The target is the PUA domain of ribosomal RNA large subunit methyltransferase I from Alteromonas mediterranea.

Target sequence: SAQVILQPSRDKSLRRKHPWVFESAVAELKGRARIGDTVDVFDDEGDWLGRGAYSPHSKIRVRMWTFKKDESIDNGFFLR

Starting binder sequence: GITLFELQEALAALFDKSMNKILRNGMSRKEVRKEYRKMVKEYLNEIKGEELTEEQKAAIEEWLDVMRDEFEYFGRQLEKAKKAAQ

Here is the predicted structure of the unmutated complex.
């Protein structure tokens, strides 16, 4: 999956399980992602924060599906 | 009843609309704060007929708080960019 890397200090809301990564919080997209593709989100130190749906044309760049690596898409999807 | 997903997407659409308006109009920080309040009013009007659970109400409050912070951040960045261009 493509990887979204956050700007320094922009990980707090995701650690609180808030569902959005704003465009302003993104430092880099590693790899290629199209609308709706699943991406992994990392802080600037390499810590994995979660997985979500990529929206390249929205100021809400990623909508988080899960905050746990082993959580099924069904569980994360229903919580959101 | 209305799902959390539907509530999230309704607010997300308004957020995108407001952010684009802020950028296109080069809004001042004061105007950005006013735009945030207008977005919130529009959102609450869109969902006023819905019977919301306490969980849904709490989620909306948190979402709006996070978006308020993003509006303030965006306003500061836009102001900085405008000054650098002078």
């Amino acid at each position: 999956s493509a990887q979204v890397i956050l700007q320094p200090s922009r990980d707090k809301s995701l650690r609180r399980k808030h569902p959005w990564v704003f465009e302003s919080a993104v430092a880099e997209l590693k790899g290629r992602a199209r609308i709706g593709d699943t991406v992994d989100v990392f802080d600037d130190e390499g810590d994995w924060l979660g997985r979500g749906a990529y929206s390249p044309h929205s100021k809400i760049r990623v909508r988080m599906w899960t905050f746990k690596k082993d959580e099924s898409i069904d569980n994360g999807f229903f919580l959101r | 009843g209305i799902t959390l997903f539907e509530l999230q997407e309704a607010l997300a659409a308004l957020f995108d609309k407001s952010m684009n308006k802020i950028l296109r109009n080069g809004m001042s920080r004061k105007e950005v704060r006013k735009e945030y309040r207008k977005m919130v009013k529009e959102y609450l009007n869109e969902i006023k007929g819905e019977e919301l659970t306490e969980e849904q109400k709490a989620a909306i409050e948190e979402w709006l708080d996070v978006m308020r912070d993003e509006f303030e951040y965006f306003g500061r960045q836009l102001e900085k960019a405008k000054k650098a261009a002078q």

All structures and outcomes described here are predictions from a structural model, plausible but not verified by experiment.

The first mutant, Ala12Trp in binder helix 1, falls far behind the starting design in the prediction. Ala12 only grazes target Ile60 and Arg63, and with tryptophan there the binder cannot be placed reliably. The space beside those residues probably admits a methyl group but not an indole ring. The starting design remains the baseline.

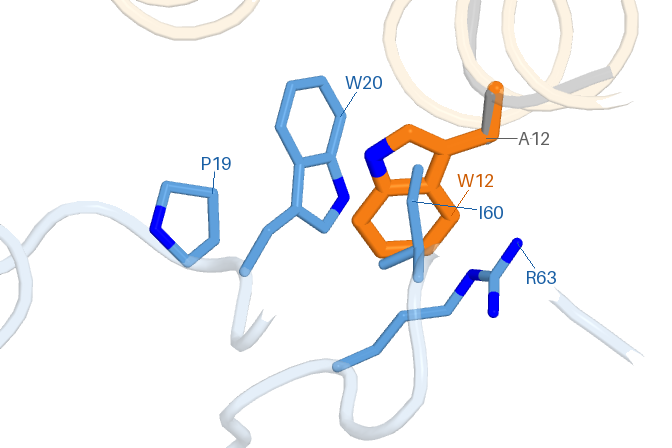
Ala12Trp laid onto the earlier design's pose, with the old side chain in gray, the new one in orange, and target Pro19, Trp20, Ile60 and Arg63 in blue. Only one of the repeated predictions is pictured each time, with dashes for its possible hydrogen bonds; some don't hold up in repeat predictions, and the text doesn't count them.

Val66His, in helix 3, reduces predicted binding. Val66 rests against the rings of target His18 and Phe22, whereas the mutant has no dependable docked arrangement. A larger, more polar imidazole may fit poorly where a compact hydrocarbon sat.

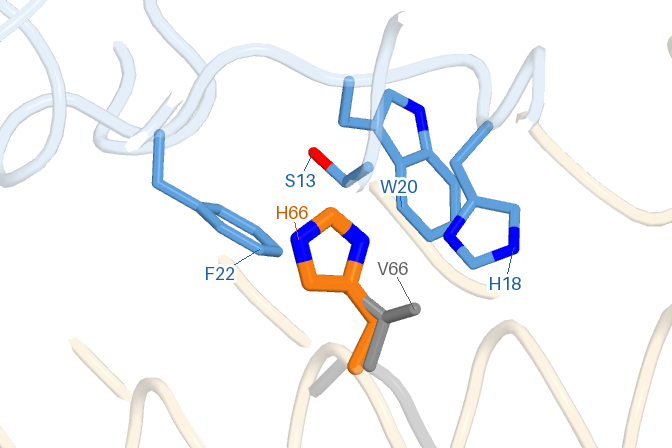
Val66His with target Ser13, His18, Trp20 and Phe22.

Glu9Tyr, in helix 1, underperforms in silico. Glu9 lies along target Arg63 and forms a salt bridge with it. The mutant's placement is too uncertain to read contacts from, but a neutral tyrosine cannot supply that charge pairing, which is a likely cause.

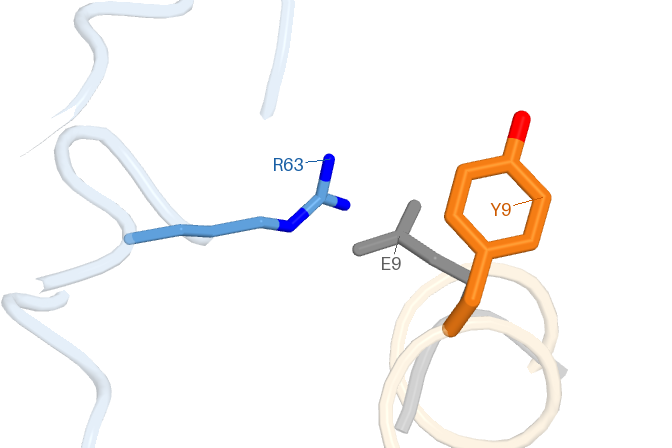
Glu9Tyr beside target Arg63.

With Glu62Phe, in helix 3, predicted binding is improved. The glutamate's salt bridge to target Arg16 gives way to a ring that lies against both Arg16 and His18. Binder Trp63 also gains contact with target Pro19, and binder Val66 with target Ser13. Covering this patch with an aromatic face seems to be worth more than the ion pair. The change enters the baseline.

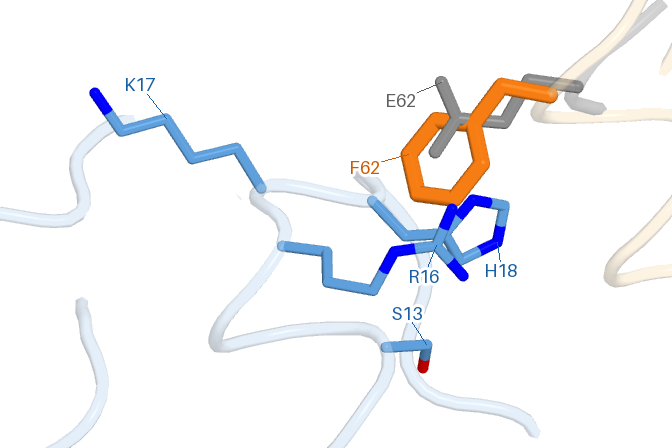
Glu62Phe with target Ser13, Arg16, Lys17 and His18.

Trp63Ser, at the next position along, comes out far ahead in the prediction. The tryptophan touches target His18, Pro19 and Trp20; serine still reaches His18 and Trp20 and adds a hydrogen bond to His18. Binder Gln8 loses contact with target Pro19, as does binder Val66 with target Ser13. The new bond, perhaps together with relief of crowding, apparently outweighs these losses. Ser63 joins Phe62 in the baseline.

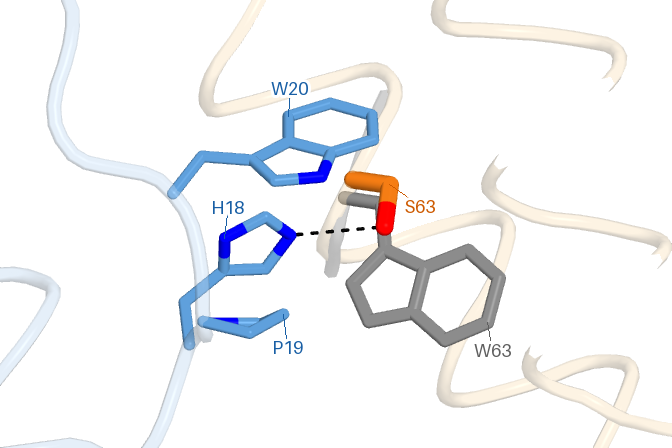
Trp63Ser with target His18, Pro19 and Trp20.

Asp65Glu, in helix 3, leaves predicted binding essentially unchanged. Asp65 has no consistent partner on the target, while the longer glutamate reaches target Arg16 to form a salt bridge. The cost of desolvating and ordering two flexible side chains may cancel their attraction. The baseline keeps Asp65.

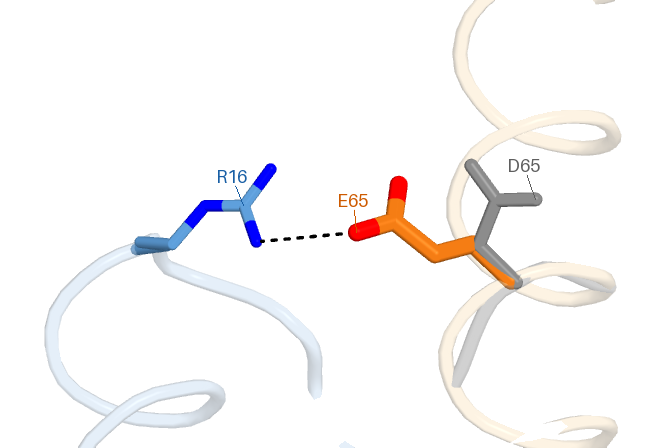
Asp65Glu beside target Arg16.

Leu11Phe, in helix 1, is predicted to destabilize the complex severely. Both side chains lean on target Trp20, so the contacts do not explain the drop. One possibility is that a rigid, wider ring cannot settle into the space that leucine fills.

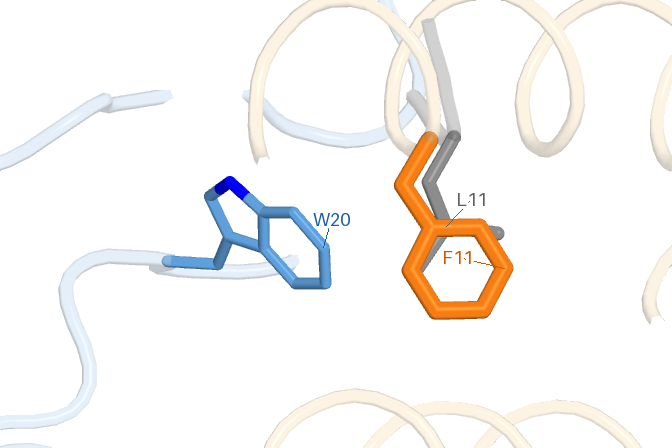
Leu11Phe beside target Trp20.

Val66Gln is expected to hurt a great deal. Valine meets both His18 and Phe22 of the target, but glutamine retains only Phe22, and a new contact between binder Met67 and target Phe22 does not compensate. As with histidine, a longer polar side chain seems a poor match for this spot beside the target's rings.

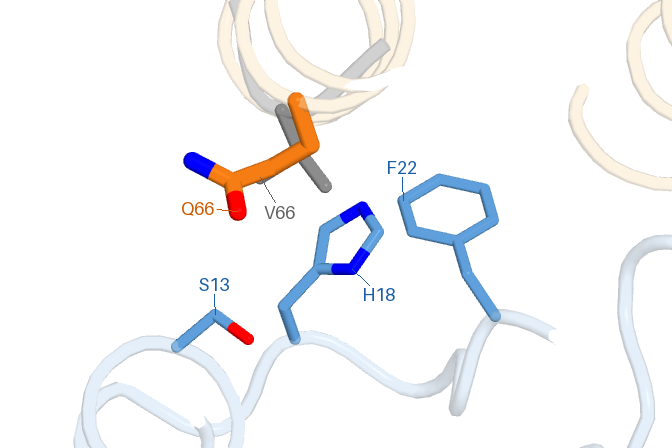
Val66Gln with target Ser13, His18 and Phe22.

Asp16Glu, in helix 1, comes out about level with the baseline in the prediction. Either acid touches target Ser58 and hydrogen-bonds to it and to the backbone of target Lys59. Glutamate adds some packing against Lys59, to no evident benefit. The site appears to accept either length with the hydrogen bonds intact, and Asp16 stays.

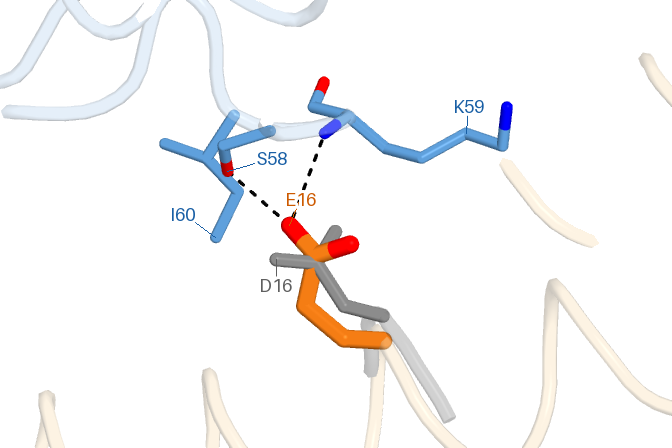
Asp16Glu with target Ser58, Lys59 and Ile60.

Glu6Gln makes no appreciable difference in silico. Neither side chain at this early helix 1 position engages the target in a lasting way, so removing the charge presumably leaves the interface undisturbed. The change is not carried forward.

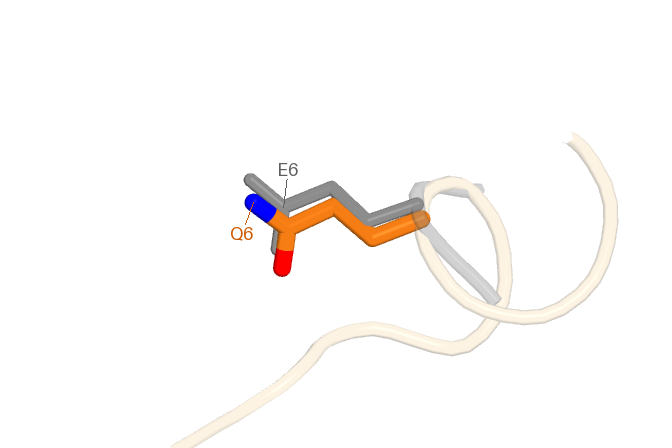
Glu6Gln, with no target residue near enough to draw.

For Ala85Gln, predicted binding is about the same as the baseline's. The position lies at the far end of helix 3, where neither alanine nor the longer glutamine maintains contact with the target. Ala85 is retained.

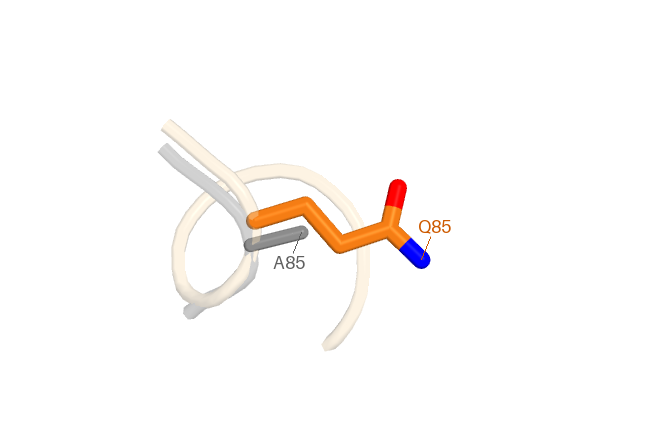
Ala85Gln, with no target residue within drawing range.

Phe62Glu, which restores the starting residue, sharply reduces predicted binding. Glutamate recovers the salt bridge with target Arg16 and still touches target His18, but the ring's packing against Arg16 is gone. Binder Ser63 also loses both its hydrogen bond and its packing with target His18. This suggests that Phe62 helps hold its neighbor against the histidine, in addition to making contacts of its own.

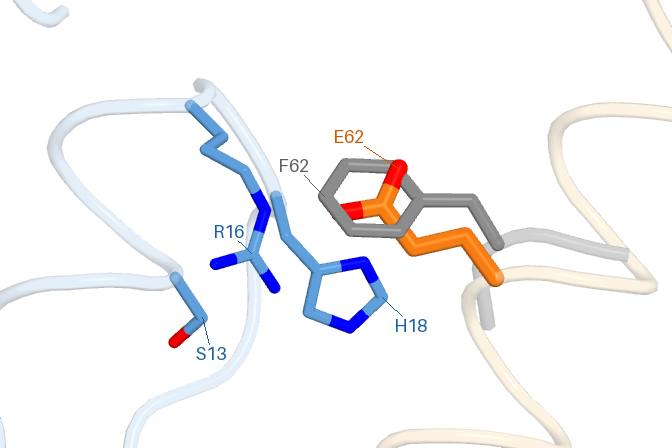
Phe62Glu with target Ser13, Arg16 and His18.

Gln8Tyr, in helix 1, underperforms the baseline in silico by a wide margin. Gln8 sits against target Trp20, and tyrosine extends this to target Pro19. Binder Ala12 and Phe62 also pick up target Trp20 and Ser13, respectively. However, packing is lost between binder Glu9 and target Arg63, binder Asp16 and target Ser58, and binder Ser63 and target Trp20. The bulky ring probably shifts the binder, trading useful contacts for poorer ones.

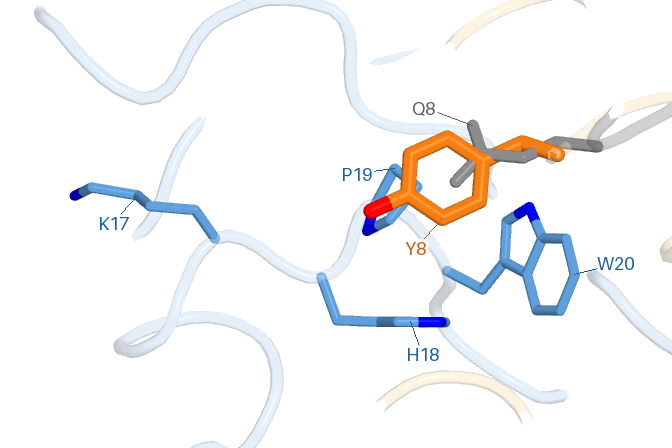
Gln8Tyr with target Lys17, His18, Pro19 and Trp20.

Met67Leu, in helix 3, is predicted to stabilize the complex. Methionine contacts target Trp20 alone, whereas leucine spans Trp20 and Phe22. Its branched end may fill the space between the two rings more snugly, with less flexibility to give up on binding. The baseline now carries Glu62Phe/Trp63Ser/Met67Leu.

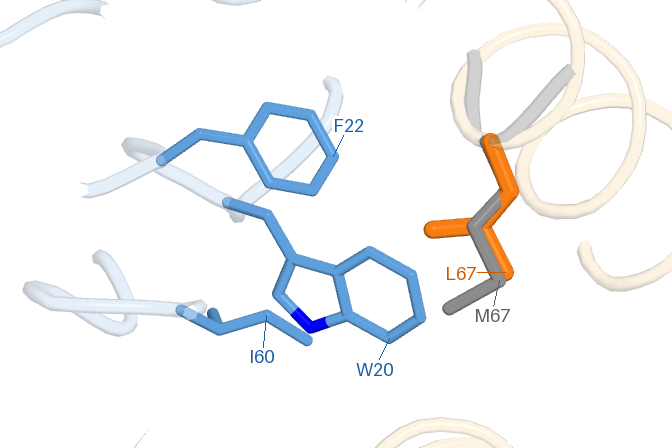
Met67Leu with target Trp20, Phe22 and Ile60.

The prediction puts Ser63Val far behind this baseline. Valine preserves the packing against target His18 and Trp20, and binder Ala12 gains contact with Trp20, but the hydrogen bond to His18 disappears. Tryptophan also lacks that bond and fares much worse than serine, which points to the hydroxyl as important, although serine's smaller size may contribute too.

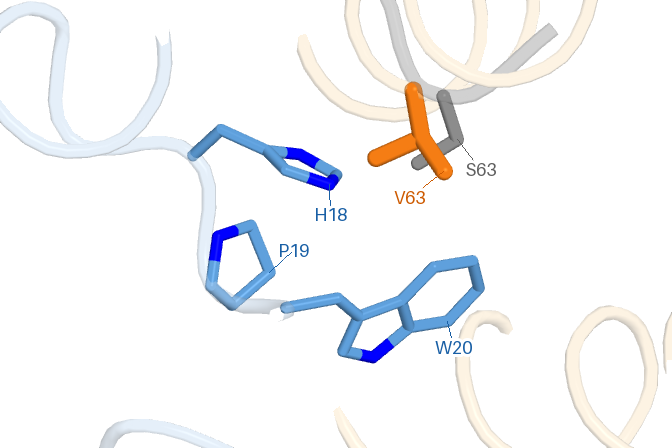
Ser63Val with target His18, Pro19 and Trp20.

With Glu70Asp, in helix 3, predicted binding is greatly reduced. Both acids form a salt bridge with target Arg10, lie against target Phe22 and hydrogen-bond to target Ser24, so the contacts offer no explanation. The shorter side chain may reach the same partners only with strained geometry.

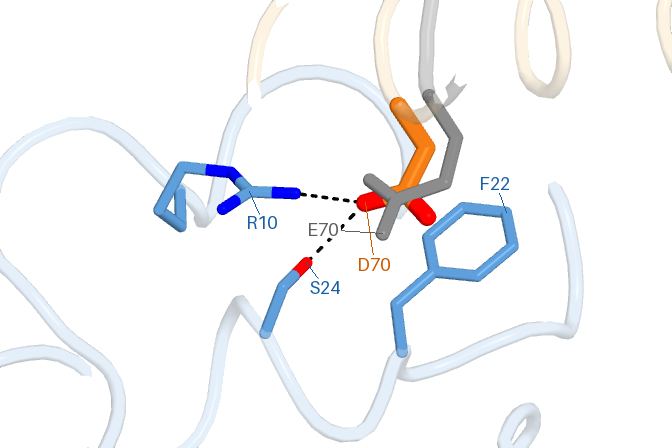
Glu70Asp with target Arg10, Phe22 and Ser24.

Asp65Glu, now made with Leu67 present, is again neutral in the prediction. As before, glutamate pairs with target Arg16 where aspartate has no regular contact. An added salt bridge here seems to be worth little in either background, and the change is left out.

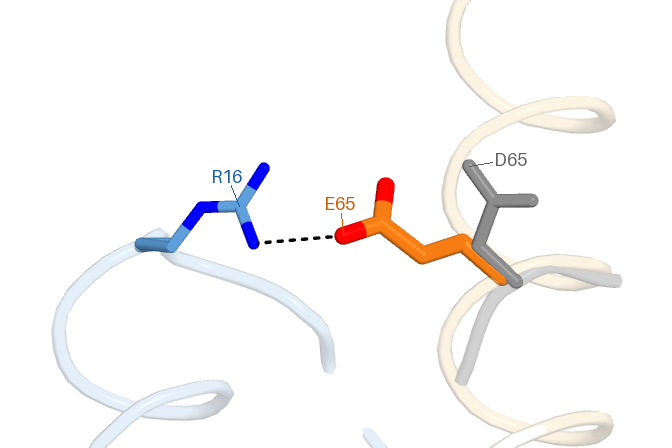
Asp65Glu shown with target Arg16.

Val66Ala is expected to hurt binding badly. Alanine keeps the contact with target Phe22 but no longer reaches target His18, while binder Phe62 gains contact with target Ser13. Taken with the histidine and glutamine mutants, this suggests that the position needs a nonpolar side chain of about valine's size and shape to meet both rings.

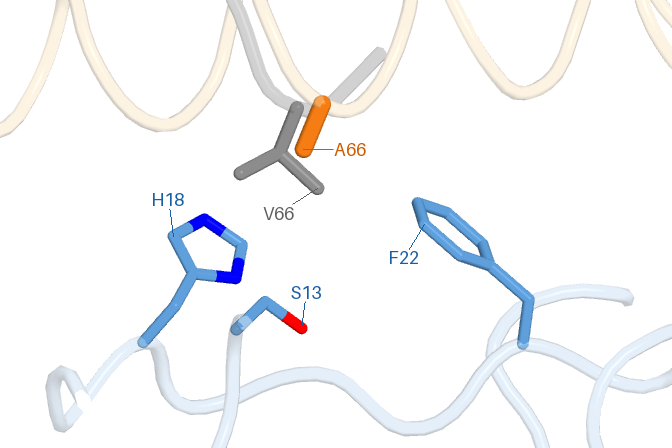
Val66Ala with target Ser13, His18 and Phe22.

The best design overall is Glu62Phe/Trp63Ser/Met67Leu, which comes out far ahead of the starting binder in the prediction and has a confidently modelled interface.

Final binder sequence: GITLFELQEALAALFDKSMNKILRNGMSRKEVRKEYRKMVKEYLNEIKGEELTEEQKAAIEFSLDVLRDEFEYFGRQLEKAKKAAQ

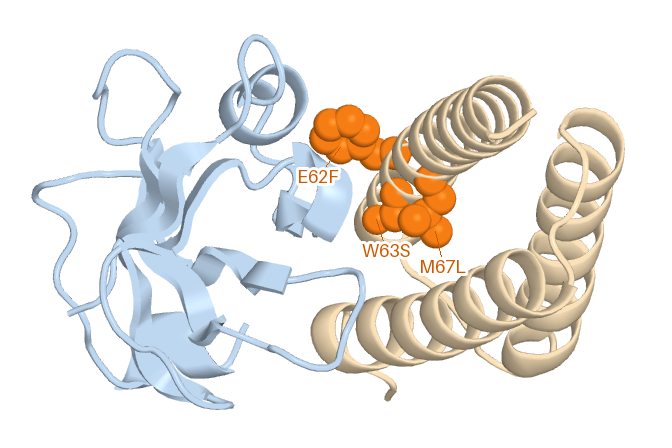
The whole final complex, with the target in pale blue, the binder in pale orange and the side chains of Glu62Phe/Trp63Ser/Met67Leu as orange spheres.

The predictions favor a binder whose helix 3 fits closely over target His18, Trp20 and Phe22. At binder position 62 they prefer an aromatic ring to an acid, covering target Arg16 and His18. At 63 they favor a small hydroxyl-bearing residue that hydrogen-bonds to target His18. Branched aliphatic side chains do best at the next contact positions, with Val66 bridging target His18 and Phe22, and Leu67 bridging target Trp20 and Phe22. At 70, the full length of glutamate is preferred for target Arg10, Phe22 and Ser24.

On helix 1, the favored arrangement has Gln8 and Leu11 against target Trp20, an acid at 9 for target Arg63, a small residue at 12, and either acid at 16 for target Ser58 and the Lys59 backbone. Binder Phe15 also contacts target Phe22, Lys59 and Ile60, binder Met19 meets target Lys59, and binder Tyr73 meets target Ser24, although no mutant tests their importance.

The predictions argue against bulky aromatics at binder positions 8, 9, 11 and 12, larger side chains without the hydroxyl at 63, polar or undersized residues at 66, and a shortened acid at 70. They show little to gain from an extra salt bridge at 65 or from the changes away from the interface at 6 and 85.